Scientist: The target is the CIDE-N domain of mouse DNA fragmentation factor subunit alpha: PLKPCLLRRNHSRDQHGVAASSLEELRSKACELLAIDKSLTPITLVLAEDGTIVDDDDYFLCLPSNTKFVALACNEKWIY

The starting binder is a nanobody: ELQLVESGGGLVQAGGSLTVSCAASGRTLFDSPSGWSRQAPGKERELVAVIRPRGGTHYADTVKGRFTISRDNAKNTLYLQMNSLKPEDTAMYYCAAFFRDYGLTKYWGQGTQVTVSG

Predicted complex (target, then binder):
């Protein structure tokens, strides 16, 4: 089933709604929605709240709907 | 090396309560997300509760409001308090840890059986 999620880039306040059933799908949609250059892939998804990396599908599916994620391109560091 | 030992399972009547525990050794459990999965016979494993290094918790909709995850960092031990138990909560309960080695590594213990009778 698709899980609604909120996505933004680091340093951005612009959030985008997206639905995804897996982390692979969420990463793909993040690149499209946030205009992340595919040469910077794979991206890292972290929780906006505290920077916890989300890279396990079971963990992703346990999270609530509309969880806020920050997409980090290769070599970006999460900033509060 | 990480070892996870679950305990506290047993037989309980519907509506009852039970706490399961997971003692970890070899590495600290709490530098990464950790939690509880369950698997009933013939069903897929379901991650039901997670606690994050900074204390945030998440629950599957099937257990939200009834289960509480907690931890004792000094004892390197994870807990799951299960209230208002239903027969559909019957499952083997596994402690889960999500370490950030090179690549994702997910670990489980051997599990503790929880059986809820009506």
């Amino acid at each position: 089933p698709l899980k609604p999620c909120l996505l933004r880039r680091n340093h951005s306040r612009d959030q985008h709604g997206v639905a995804a059933s897996s982390l692979e799908e969420l990463r793909s949609k993040a690149c499209e929605l946030l205009a992340i250059d595919k040469s910077l892939t794979p991206i890292t998804l972290v929780l906006a709240e505290d920077g916890t990396i989300v890279d396990d599908d079971d963990y992703f599916l346990c999270l609530p709907s509309n969880t806020k994620f920050v997409a980090l391109a290769c070599n970006e560091k999460w900033i509060y | 090396e990480l070892q996870l030992v679950e305990s506290g399972g047993g037989l309980v009547q519907a509506g009852g309560s039970l706490t399961v525990s997971c003692a970890a050794s070899g590495r600290t459990l709490f530098d990464s997300p950790s939690g509880w999965s369950r698997q009933a016979p013939g069903k897929e494993r379901e991650l039901v509760a997670v606690i994050r290094p900074r204390g945030g918790t998440h629950y599957a909709d099937t257990v939200k409001g009834r289960f509480t995850i907690s931890r004792d960092n000094a004892k390197n031990t994870l807990y799951l308090q299960m209230n208002s138990l239903k027969p559909e909560d019957t499952a083997m309960y596994y402690c889960a840890a999500f370490f950030r080695d090179y690549g994702l590594t997910k670990y489980w213990g051997q599990g503790t059986q929880v059986t809820v009778s009506g």

Where is the site?

Colleague: It spans the target's strand residue Leu47, helical Asp58, Tyr59 and Cys62, and loop residues Glu49, Asp50, Thr52, Ile53, Asp55, Asp56, Leu63, Pro64 and Tyr80. Numbering is sequential along each chain, not by an antibody scheme. All structures and binding effects here are computed, not measured. The starting nanobody has no reliable pose.

Scientist: What is your verdict on His58→Asn in CDR2: a help, a hindrance, or neither?

Colleague: A large predicted help, and it becomes the working design. The binder now settles into place, with Asn58 hydrogen-bonding to target Tyr59 and resting against that ring and Leu63. A compact amide probably fits there better than histidine's ring.

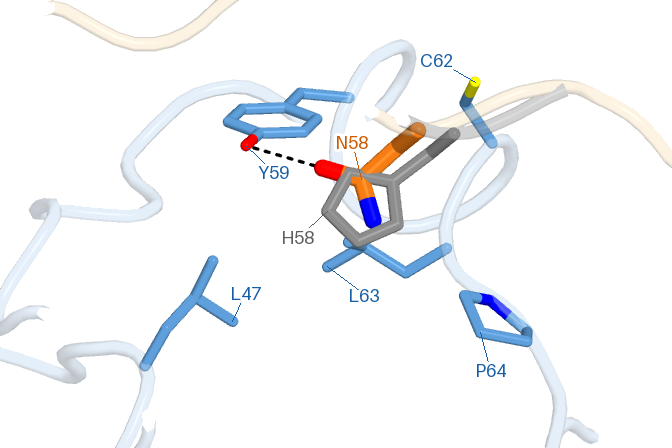
His58→Asn, old side chain gray and new orange, with target Leu47, Tyr59, Cys62, Leu63 and Pro64 in blue. In every panel, a dashed line is a polar contact in that particular model; only those that persist from model to model count as bonds in the text.

Scientist: True or false: with Val50→Gly in CDR2, the nanobody no longer binds as well as the working design.

Colleague: True, it is predicted to bind far less well. Val50 leans on target Tyr59, and with glycine no convincing pose emerges. Removing the side chain may leave a gap and loosen the backbone.

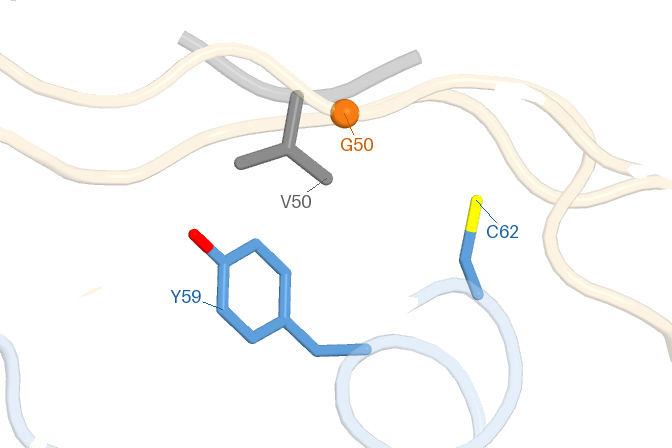
Val50→Gly, with target Tyr59 and Cys62.

Scientist: Does the Arg52→Tyr variant, also in CDR2, bind more tightly?

Colleague: No, far less tightly in the prediction. Arg52 forms salt bridges with target Glu49 and Asp50 and lies against Leu47, Asp50 and Thr52. Tyrosine offers that acidic loop no charge, which may be why the pose becomes uncertain.

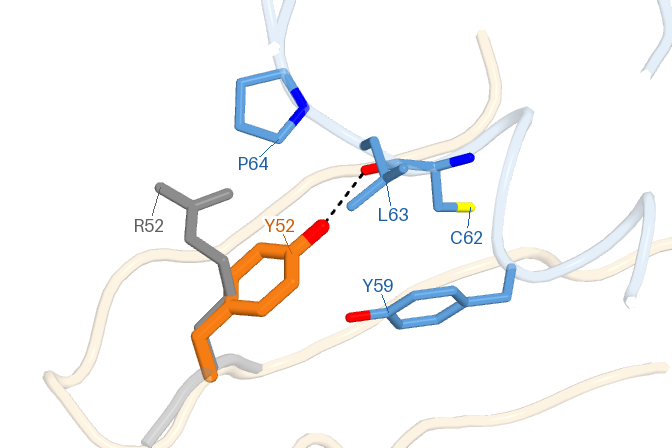
Arg52→Tyr, the old binder overlaid on the new pose, with target Tyr59, Cys62, Leu63 and Pro64.

Scientist: Claim: Arg100→Tyr in CDR3 makes a better binder. Agree or disagree?

Colleague: Agree, predicted binding is slightly better, so it is carried forward. Both side chains contact target Ile53 and Asp55, but tyrosine trades the Asp55 salt bridge for a hydrogen bond to that residue's backbone. Binder Pro33 also loses touch with target Tyr59. A ring may suit the surface at Ile53 better than a charge does.

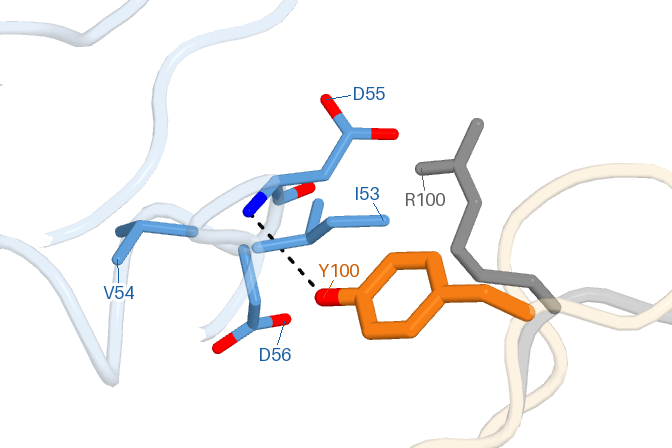
Arg100→Tyr, with target Ile53, Val54, Asp55 and Asp56.

Scientist: Claim: Phe30→Ser + Pro33→Val in CDR1 leaves binding about equal. True or false?

Colleague: False; modelled binding is slightly better, and both join the working design. Pro33 touches target Thr52, whereas Val33 reaches target Tyr59, and binder Tyr100 loses its bond to the target's Asp55 backbone. Position 30 makes no lasting contact either way. Valine's nonpolar contact could help, but the substitutions' effects cannot be separated.

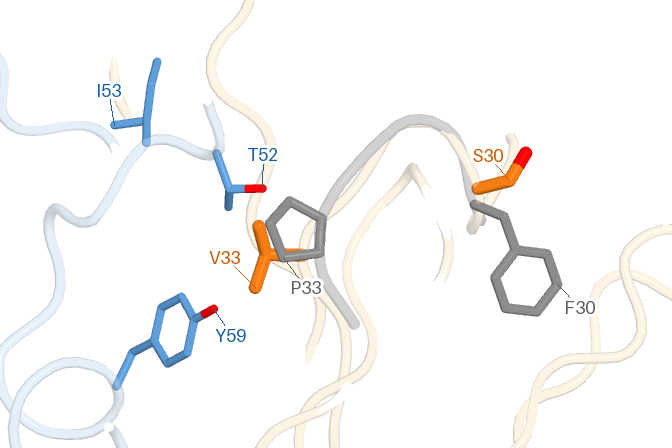
Phe30→Ser + Pro33→Val, with target Thr52, Ile53 and Tyr59.

Scientist: Is Arg52→Lys a help, a hindrance, or neither?

Colleague: A predicted hindrance. Lysine keeps the salt bridges to target Glu49 and Asp50 but misses Leu47. Binder Tyr100 also shifts its hydrogen bond from the target's Ile53 backbone to Asp55. Charge alone seems insufficient; arginine's reach and flat tip probably matter too.

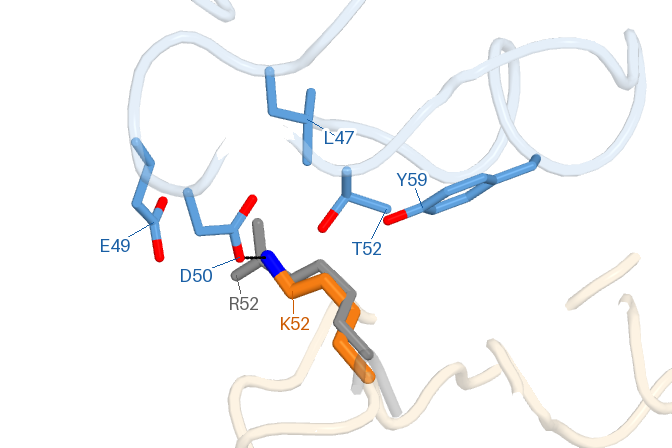
Arg52→Lys, with target Leu47, Glu49, Asp50, Thr52 and Tyr59.

Scientist: True or false: Asn58→His + Tyr100→Arg weakens binding.

Colleague: True, predicted binding is far weaker, with no dependable pose. Restoring these starting residues gives up Asn58's hold on target Tyr59 and Leu63, and Tyr100's bond to the target's Ile53 backbone. This variant alone cannot apportion the damage.

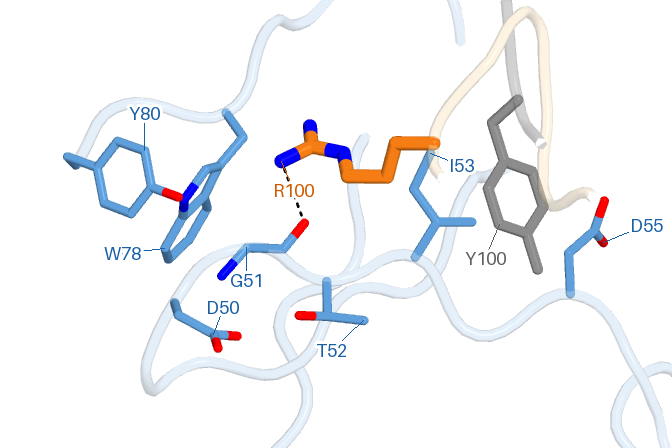
Tyr100→Arg, with target Asp50, Gly51, Thr52, Ile53, Asp55, Trp78 and Tyr80.

Scientist: Does Val50→Lys + Arg52→Glu bind more tightly than the working design?

Colleague: No, it is expected to bind far less tightly, and its placement is unreliable. Lysine puts a charge where valine meets target Tyr59, while glutamate would face the like-charged Glu49 and Asp50. Either could be responsible.

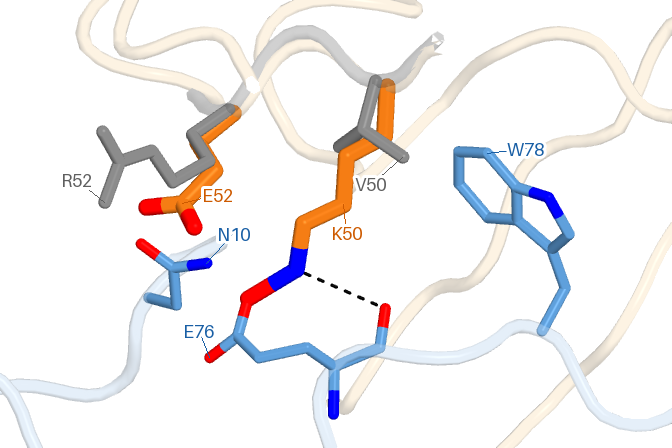
Val50→Lys + Arg52→Glu, the old binder overlaid on the new pose, with target Asn10, Glu76 and Trp78.

Scientist: Claim: Phe98→Lys in CDR3 improves the binder. Agree or disagree?

Colleague: Disagree; computed binding is worse. Phe98 rests against target Asp56. Lysine gains salt bridges to Asp55 and Asp56, and binder Tyr100 gains a hydrogen bond to target Asp55. However, binder Arg45 loses its salt bridge to target Asp58, and binder Lys106 its packing against target Asp56. The new charge pairs apparently cannot replace the ring.

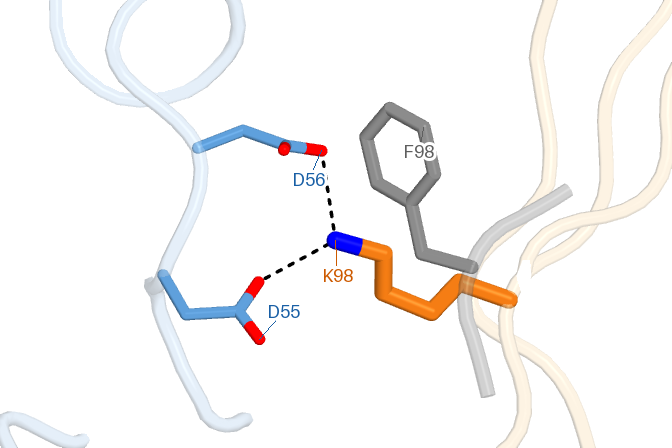
Phe98→Lys, with target Asp55 and Asp56.

Scientist: Claim: the CDR2 variant Arg54→Gly and the working design bind about equally. True or false?

Colleague: True, as predicted, so the working design stands. Arg54 only grazes target Asp50 and Tyr80, so glycine, which makes no steady contact, probably sacrifices little. Binder Tyr100 regains its bond to the target's Asp55 backbone without evident benefit.

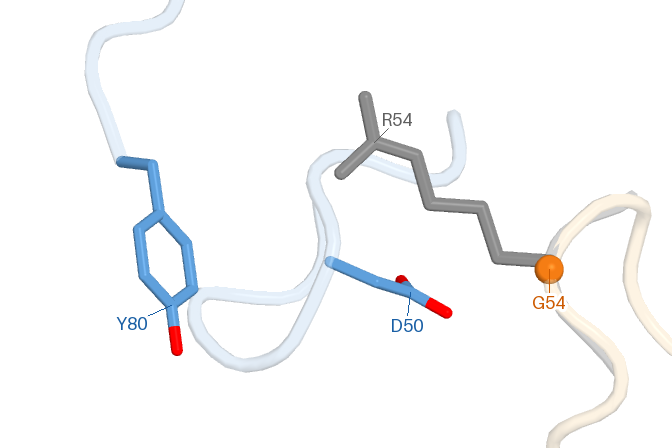
Arg54→Gly, with target Asp50 and Tyr80.

Scientist: Your verdict on Phe98→His: help, hindrance, or neither?

Colleague: A hindrance in the prediction. Packing against target Asp56 dwindles to a faint brush with Asp55 and Asp56. Binder Arg52 and Tyr100 rearrange their contacts, and Arg45's bridge to target Asp58 disappears. As with lysine, a more polar side chain seems a poor substitute for phenylalanine.

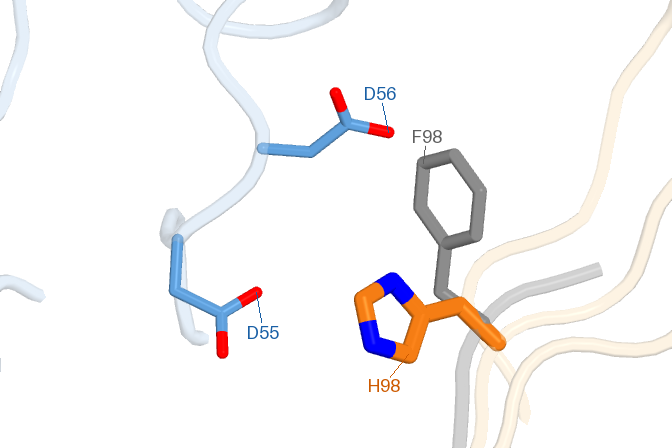
Phe98→His, with target Asp55 and Asp56.

Scientist: True or false: with Arg52→His + Tyr59→Phe in its CDR2, the nanobody binds less well.

Colleague: True, far less well by prediction, with no trustworthy pose. The binder's own Tyr59 only skims target Cys62, whereas Arg52 pairs with target Glu49 and Asp50. The short, mostly neutral histidine is the likelier cause, though it is not isolated here.

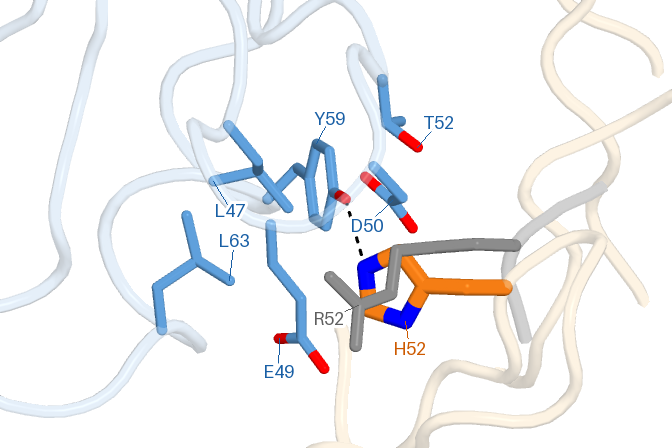
Arg52→His, with target Leu47, Glu49, Asp50, Thr52, Tyr59 and Leu63.

Scientist: Does the Tyr100→Trp variant bind more tightly?

Colleague: No, about as tightly in the model, so tyrosine stays. Tryptophan still lies against target Ile53 but loses the bond to its backbone and the Asp55 contact. Binder Arg45's salt bridge also goes, suggesting that these interactions are dispensable.

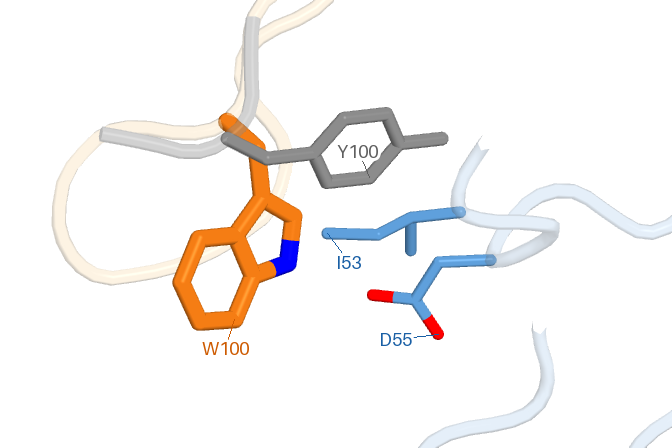
Tyr100→Trp, with target Ile53 and Asp55.

Scientist: Claim: Tyr100→Arg alone beats the working design. Agree or disagree?

Colleague: Disagree; it is predicted to bind worse. Arginine touches target Ile53 and forms a salt bridge with Asp55, but the Ile53 backbone bond and binder Arg45's bridge are lost. Tryptophan loses those harmlessly, so the likelier problem is replacing a broad nonpolar surface with a flexible, charged chain.

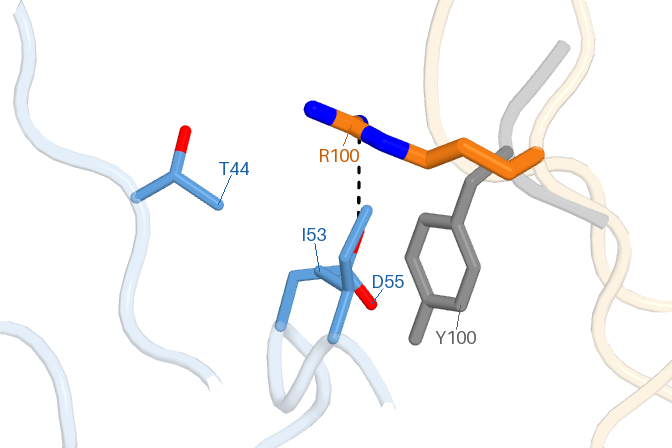
Tyr100→Arg, with target Thr44, Ile53 and Asp55.

Scientist: Claim: Phe98→Tyr + Tyr100→Ile binds about as well as the working design. True or false?

Colleague: True, predicted binding is about equal, and neither is kept. Tyr98 stays against target Asp56 and adds hydrogen bonds to the Ile53 and Asp55 backbone, while Ile100 retains only the packing on target Ile53. Binder Lys106 gains a salt bridge to target Asp58. Gains and losses may cancel.

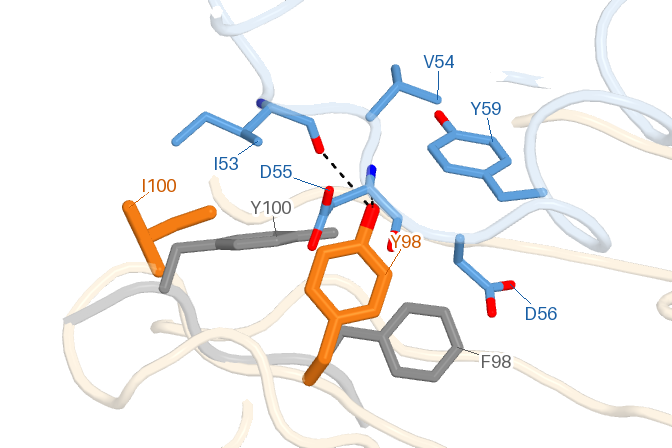
Phe98→Tyr + Tyr100→Ile, with target Ile53, Val54, Asp55, Asp56 and Tyr59.

Scientist: And Tyr59→Phe + Leu104→His, in CDR2 and CDR3: help, hindrance, or neither?

Colleague: Neither, really, by prediction, so the working design is unchanged. Binder position 59 still only grazes target Cys62, and His104 replaces leucine's packing on target Asp55 with a hydrogen bond. Other contacts shuffle, with binder Lys106 replacing Arg45 as the partner of target Asp58, for no clear net effect.

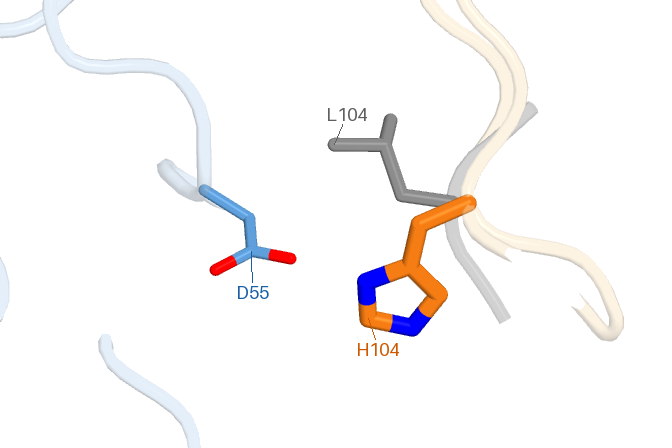
Leu104→His, with target Asp55.

Scientist: Which design comes out best?

Colleague: The one carrying Phe30→Ser + Pro33→Val + His58→Asn + Arg100→Tyr: ELQLVESGGGLVQAGGSLTVSCAASGRTLSDSVSGWSRQAPGKERELVAVIRPRGGTNYADTVKGRFTISRDNAKNTLYLQMNSLKPEDTAMYYCAAFFYDYGLTKYWGQGTQVTVSG

It is predicted to bind far better than the start, with moderate confidence in its interface.

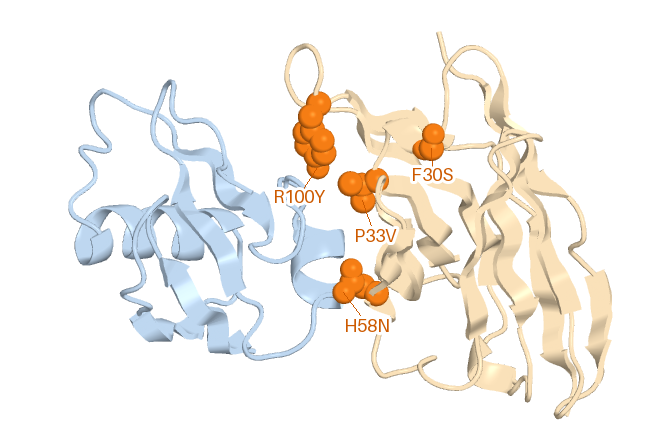
The final complex, target pale blue and binder pale orange, with side chains that differ from the start as orange spheres.

Scientist: What does this target want from a binder?

Colleague: The predictions favor arginine at binder position 52, pairing with target Glu49 and Asp50 while reaching Leu47. Around target Tyr59, they favor the binder's small polar Asn58 and nonpolar Val50, accompanied by its Val33 and framework Leu47. In CDR3, they favor a phenylalanine-like ring at 98 against target Asp56, and a bulky uncharged residue at 100 against target Ile53. Binder positions 54, 59 and 104 appear more tolerant.

They argue against replacing the binder's Arg52, even with lysine, stripping its Val50 side chain, or restoring histidine at 58. Acidic as the site is, positive charge is not favored everywhere: binder Lys98 and Arg100 each form salt bridges, yet are predicted to bind worse than the aromatic residues they replace.